# Annotating a Minibinder Interface on Recombination Endonuclease VII

The most distinctive residue of this site is an arginine in a target loop, a positive charge beside two cysteines and small, mostly nonpolar neighbours. The target is recombination endonuclease VII from unclassified Agreia, and the sequence shown may be one domain of it. Every structure and binding effect below was computed rather than measured, so even the plausible ones remain predictions.

Target sequence: MTVRNANKFGAGNRDEQLRRRRLRERYKLTTEEFDELRESQAGRCAICGKEDSSESGLVVDHDHRTGRVRGLLCNGCNVGLGFLQDDHEVLTAAAAYLVDFSRQASSD

Starting minibinder, 83 residues: SKEELNAEKDRLIRILISLDKRWKKVRKKTKDKKVKEIADRFIPLAGAKIFGLKMNPDPTQEELDGTKETIKTQEDFLKLVEN

In silico complex, binder last:
Amino acid sequence: MTVRNANKFGAGNRDEQLRRRRLRERYKLTTEEFDELRESQAGRCAICGKEDSSESGLVVDHDHRTGRVRGLLCNGCNVGLGFLQDDHEVLTAAAAYLVDFSRQASSD
Amino acid sequence: SKEELNAEKDRLIRILISLDKRWKKVRKKTKDKKVKEIADRFIPLAGAKIFGLKMNPDPTQEELDGTKETIKTQEDFLKLVEN
């Protein structure tokens, strides 16, 4: 069994090492860049503004056409974009749909 | 040119940083729950945009125009709630 130099800087756990690899390989982000992004967002989802209360934390969202990171989202907003095909025209239509029925209810 | 686009990018980053500070000030001062919720949505959006622009060494005019639209939206909301 090989023991790394744990005396100098405490070893990260295996989950943290896998997280760093995933960030770098899938999103081309360092852990430091992820933490900078999270701090720049005040720890909140870039869409709904809610603080992350889930065990998984905020997730990286990226533009599939360019590969660029757009921001960090809560799981619900991230999954929601995917179900609406990451398509802003569909999202706009969904918003209009909700507004139309909300206005009708209020006018009653 | 690339030089002009990057100069414009740097200008827009400074504006976004200013918007972030203004929203945080509004959030801290307001007693209106709805204004606080609006600030809580724009603060992370501005932060994500600042990060993305800083990471993009070759911005396109289209990307910068989109950033200007986001800035205009936030400025319009700030006019309603800032003072």

The arginine is R44 of the target. Around it lie the rest of the loop (A42 to G49), a helix carrying E33, E36, L37, S40 and Q41, and a stretch from R68 to G71. L29 lies near the hydrophobic end of the site.

The binder met this surface mostly with its second helix. There, D40 formed a salt bridge with target R44, P44 lay against Q41, R44, C45 and A46, the backbone of G47 hydrogen-bonded to S40, A48 rested on Q41, and F51 covered L29, E33, E36 and L37. Elsewhere, R27 on helix 1 placed a like charge near R44, and N56, in a loop, hydrogen-bonded to R68.

Each mutant below is compared with the baseline, the best design up to that point.

## P44->F with L45->M

Both substitutions were on binder helix 2. P44 packed against target Q41, R44, C45 and A46, while its neighbour L45 only grazed A46. Following P44->F and L45->M, binding to the target was predicted to be strongly reduced, and the baseline was kept. The model did not settle on a reliable placement for either new side chain. Phenylalanine is much bulkier than proline and may have been hard to fit here, but the two changes were not tested separately.

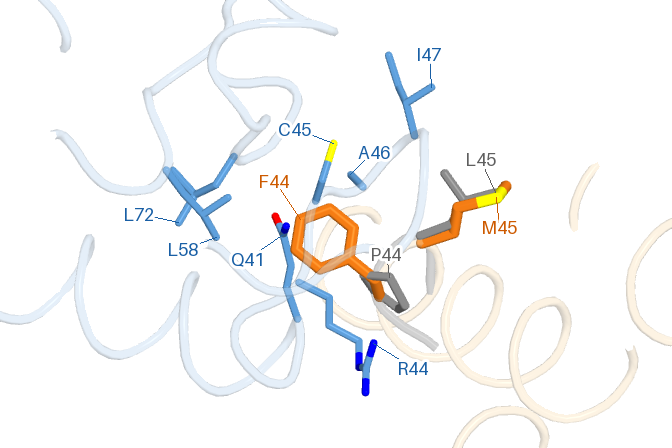
P44->F and L45->M laid onto the earlier design's pose, near target Q41, R44, C45 and A46; old side chains are gray, new ones orange and target residues blue. Each close-up shows one of several predicted models, with close polar atoms joined by dashes; the description keeps to bonds found in a majority of the models.

## A48->K

A48, one helical turn beyond P44, placed its small methyl side chain against target Q41. The substitution A48->K probably impaired binding, according to the prediction, so the baseline stayed in place. The lysine's position could not be modelled with confidence, leaving no new contacts to interpret. A plausible reason is that a long, charged chain suited this close-packed spot less well than a methyl group.

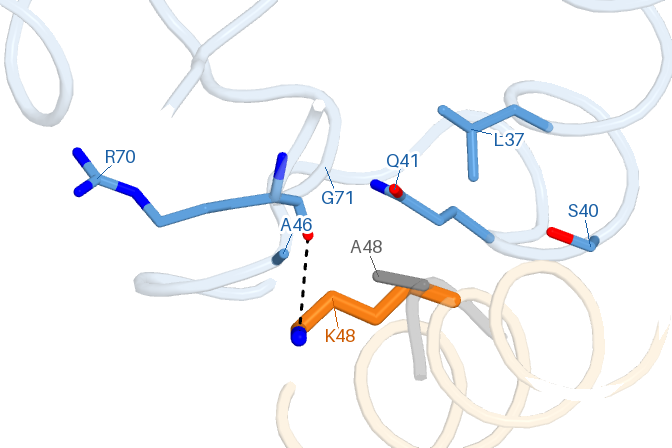
The A48->K substitution beside target L37, S40, Q41, A46, R70 and G71.

## A7->K

A7 sat on binder helix 1 and had no lasting contact with the target. With A7->K on the binder, predicted affinity roughly matched that of the baseline, which was retained. K7 made no steady contact either. The added positive charge was probably too remote from the interface to matter much.

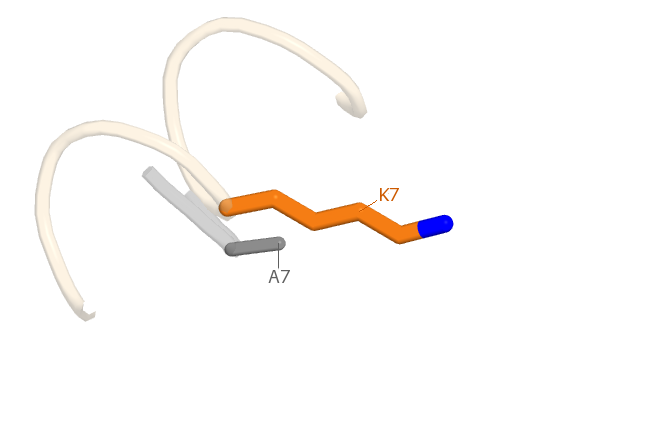
The A7->K substitution, with no target residue close enough to be drawn.

## D40->P

On binder helix 2, D40 both packed against target R44 and formed a salt bridge with it. Following D40->P, binding to the target was predicted to be reduced, and the baseline was not replaced. P40 still lay against R44, but the salt bridge was gone. The likely cost was the loss of a negative charge facing the arginine.

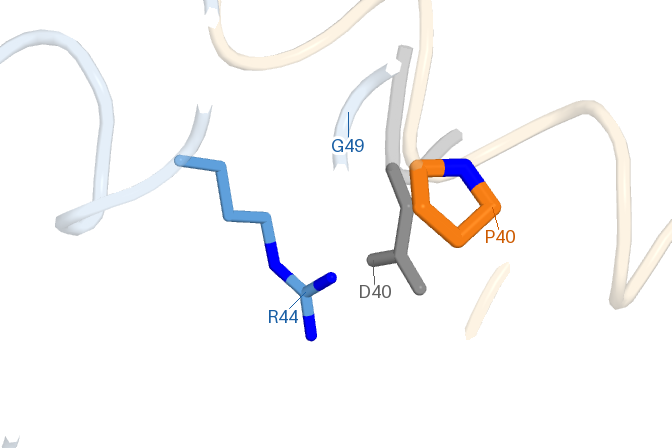
The D40->P substitution beside target R44 and G49.

## P44->G with F77->K

This mutant returned to P44, which contacted target Q41, R44, C45 and A46, and also changed F77 on binder helix 3, which had no steady target contact. P44->G and F77->K together probably improved binding, by the model's estimate, and the double mutant became the new baseline. G44 stayed only loosely near the four residues P44 had packed against, and K77 still made no lasting contact. Elsewhere on the binder, D40 now also packed on target G49, and R41 on I47. The smaller residue at 44 may have allowed a closer approach, though the pair was tested only together and F77->K may have contributed.

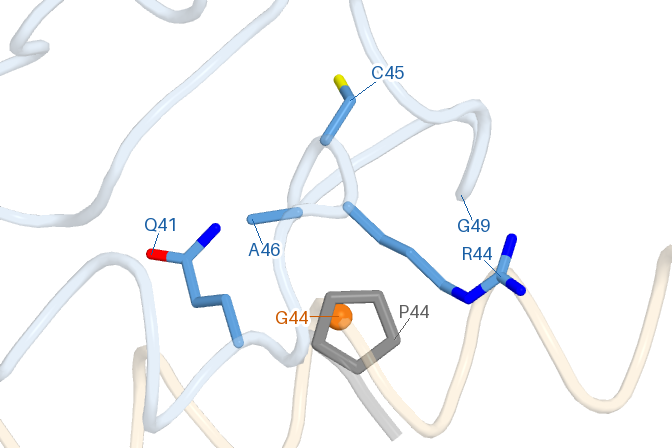
The P44->G substitution beside target Q41, R44, C45, A46 and G49.

## A48->G

A48 still packed on target Q41 in the new baseline. This substitution removed its methyl group altogether. For A48->G on the binder, affinity was predicted to fall far below that of the baseline, which was carried forward unchanged. G48 was only loosely near L37, Q41, R70 and G71, and the binder's F51 lost its packing on E36. Losing the methyl group probably removed useful packing, and glycine's flexibility may also have loosened the helix.

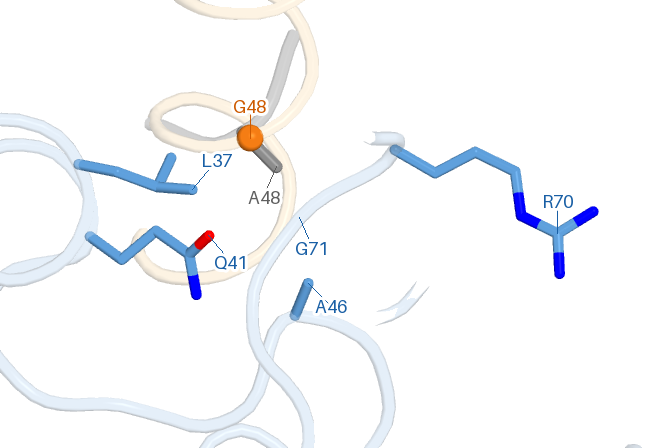
The A48->G substitution beside target L37, Q41, A46, R70 and G71.

## F51->W

F51, further along binder helix 2, packed on target E33, E36 and L37 in the current baseline. The substitution exchanged one aromatic side chain for a larger one. Following F51->W, binding to the target was predicted to be enhanced, and this mutant became the baseline. W51 packed on L29, E36, L37 and V69, giving up E33, while the binder's E63 gained a salt bridge with target R68. The larger aromatic surface probably covered more of the hydrophobic patch.

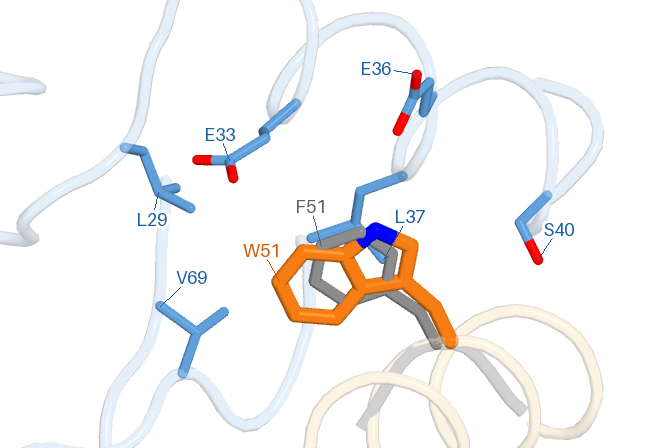
The F51->W substitution beside target L29, E33, E36, L37, S40 and V69.

## L45->F with A48->Q

Two positions on binder helix 2 changed together: L45, which only brushed target A46, and A48, which packed on Q41. L45->F and A48->Q together probably impaired binding, in the model's ranking, and the baseline stood. F45 still only brushed A46. Q48 reached further than alanine had, packing on Q41, A46 and R70 and hydrogen-bonding through its side chain to the backbone of R70, but the binder's R41 lost its packing on I47. The extra contacts evidently did not pay for themselves in the prediction, and the pair does not reveal which substitution was responsible.

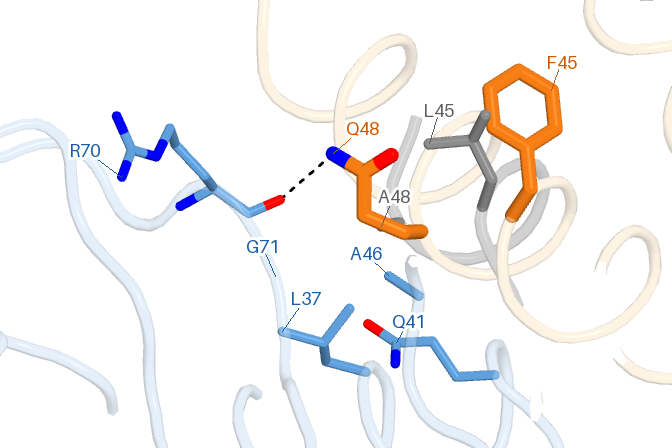
The L45->F and A48->Q substitutions beside target L37, Q41, A46, R70 and G71.

## W51->V

W51 covered target L29, E36, L37 and V69. Valine is also hydrophobic, but much smaller and not aromatic. For W51->V on the binder, affinity was predicted to drop far below that of the baseline, which remained in use. V51 kept its packing on E36 and L37 but no longer reached L29 or V69. Hydrophobic character alone was apparently not enough; the side chain also needed size.

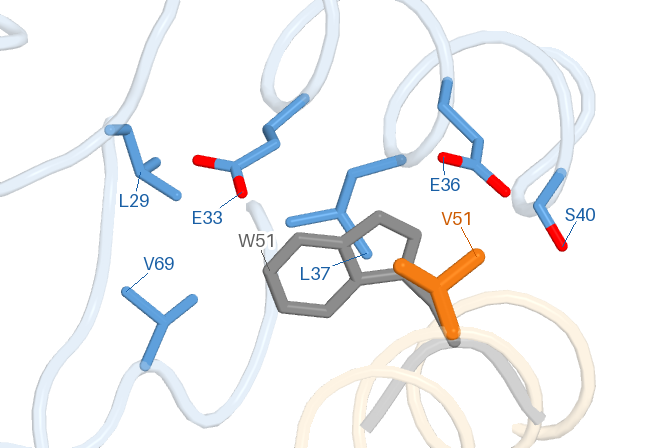
The W51->V substitution beside target L29, E33, E36, L37, S40 and V69.

## I17->T

I17 sat on binder helix 1 without steady target contact. Following I17->T, binding to the target was predicted to be essentially unaltered, and the baseline was kept. T17 made no lasting contact, consistent with a position that has little direct part in binding.

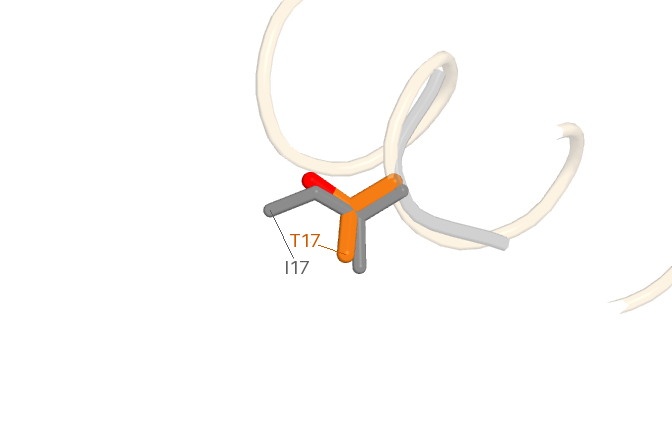
The I17->T substitution, with no target residue close enough to be drawn.

## D40->Q

D40 now packed on target R44 and G49 as well as holding its salt bridge with R44. Glutamine is polar but uncharged. D40->Q probably impaired binding, the prediction indicated, and the baseline was retained. Q40 kept the packing on both residues but not the salt bridge. As with P40, the missing negative charge is the likeliest explanation.

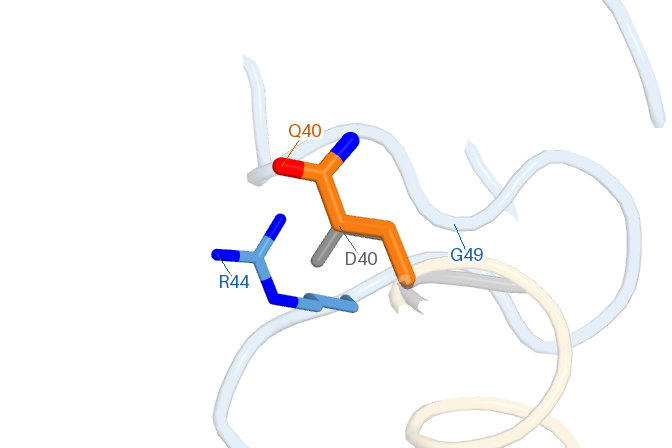
The D40->Q substitution beside target R44 and G49.

## K34->E

K34, near the start of binder helix 2, had no steady target contact. With K34->E on the binder, predicted affinity was about level with that of the baseline, which was not replaced. E34 made no lasting contact, so even a reversal of charge seemed to matter little at this distance.

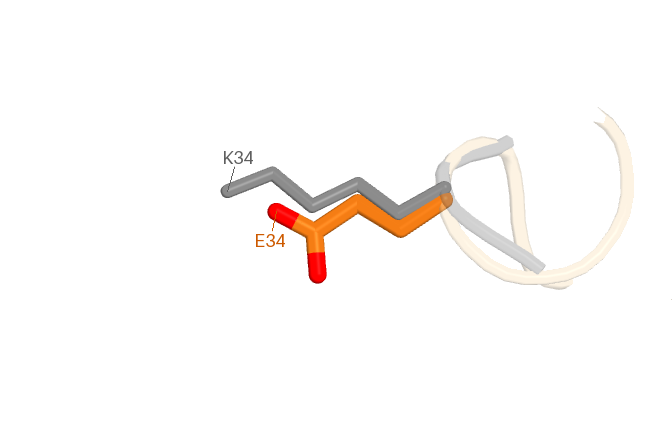
The K34->E substitution, with no target residue close enough to be drawn.

## D58->E

D58, in a binder loop, was only marginally in contact with target R68. The substitution kept the negative charge and lengthened the side chain. Following D58->E, binding to the target was predicted to be nearly unaltered, and the baseline was carried forward. E58 had no steady contact, while the binder's N56 now packed on R68. The original contact was probably too slight for its loss to register.

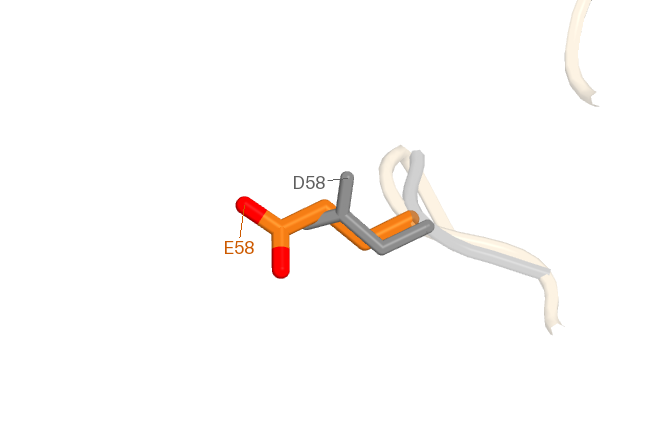
The D58->E substitution, with no target residue close enough to be drawn.

## R27->E

R27, on binder helix 1, held its positive charge close to that of target R44. The substitution reversed the charge. R27->E probably made little or no difference to binding, on the model's estimate, and the baseline stayed. E27 formed a salt bridge with R44, but the binder's E63 lost its own with R68. The gain and the loss may have offset each other.

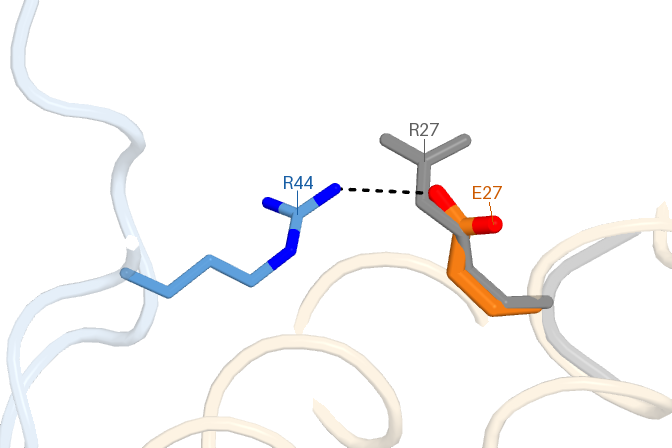
The R27->E substitution beside target R44.

## Q74->M

Q74 lay on binder helix 3 and had no steady target contact. With Q74->M on the binder, affinity was predicted to increase relative to the baseline, and this mutant took its place. M74 made no lasting contact either, so the contacts do not explain the gain.

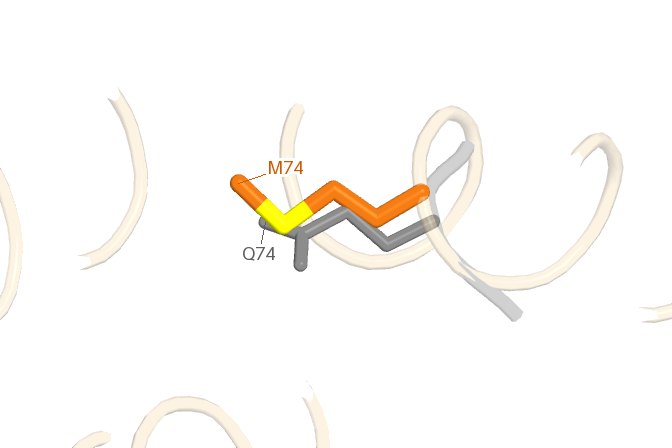
The Q74->M substitution, with no target residue close enough to be drawn.

## D10->E

D10, on binder helix 1, had no steady target contact, and the substitution preserved its charge. Following D10->E, binding to the target was predicted to be much the same, and the baseline was kept. E10 also made no lasting contact, as might be expected from so conservative a change away from the interface.

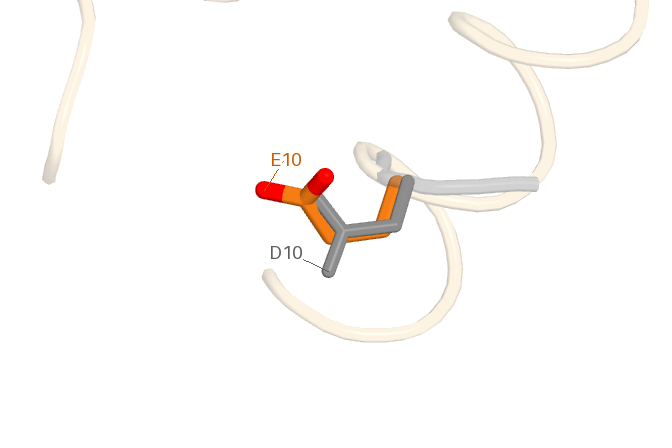
The D10->E substitution, with no target residue close enough to be drawn.

## E4->A

E4, near the beginning of binder helix 1, had no steady target contact. E4->A probably made little difference to binding, as modelled, and the baseline was again retained. A4 made no lasting contact; a charge this far from the target seemed dispensable.

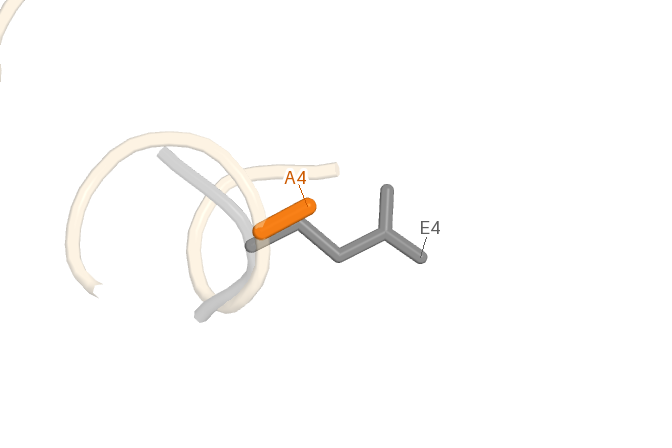
The E4->A substitution, with no target residue close enough to be drawn.

## The final design

The overall best was the Q74->M mutant, which also carried P44->G, F77->K and F51->W. It was predicted to bind far better than the starting design, and its interface was modelled with confidence.

Final binder sequence: SKEELNAEKDRLIRILISLDKRWKKVRKKTKDKKVKEIADRFIGLAGAKIWGLKMNPDPTQEELDGTKETIKTMEDKLKLVEN

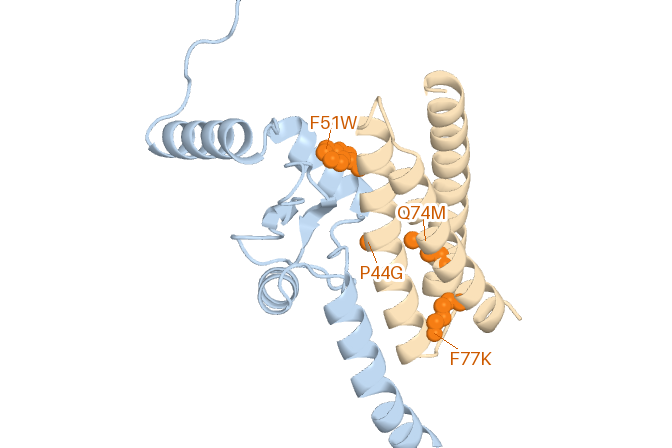
The whole final complex, with the target pale blue, the binder pale orange and the side chains that differ from the start shown as orange spheres.

## What this target wants from a binder

The predictions favor a binder helix whose successive turns meet different parts of the site. At position 40, facing target R44, they favor a negative charge: proline and glutamine both kept packing there, yet both ranked worse than aspartate.

At position 44, they lean toward something very small. Glycine was in a mutant that ranked better and phenylalanine in one that ranked far worse, but each came with a second substitution, so this lesson is provisional.

At position 48, alanine was the best choice tried. Glycine and lysine ranked below it, as did glutamine, though only alongside L45->F. Longer side chains and extra contacts should not be assumed to help.

At position 51, a large aromatic side chain is favored over the hydrophobic patch around L29, L37 and V69. Tryptophan ranked above phenylalanine, and valine fell far short of tryptophan.

The backbone hydrogen bond from G47 to target S40 and the hydrogen bond from N56 to R68 persisted in the final model, but neither position was varied, so their importance is untested. R27 tolerated a charge reversal despite its closeness to R44, which suggests that a new salt bridge is not automatically a gain.

Away from the interface, most substitutions changed little. Q74->M was the exception, a reminder that contacts alone do not account for every predicted improvement.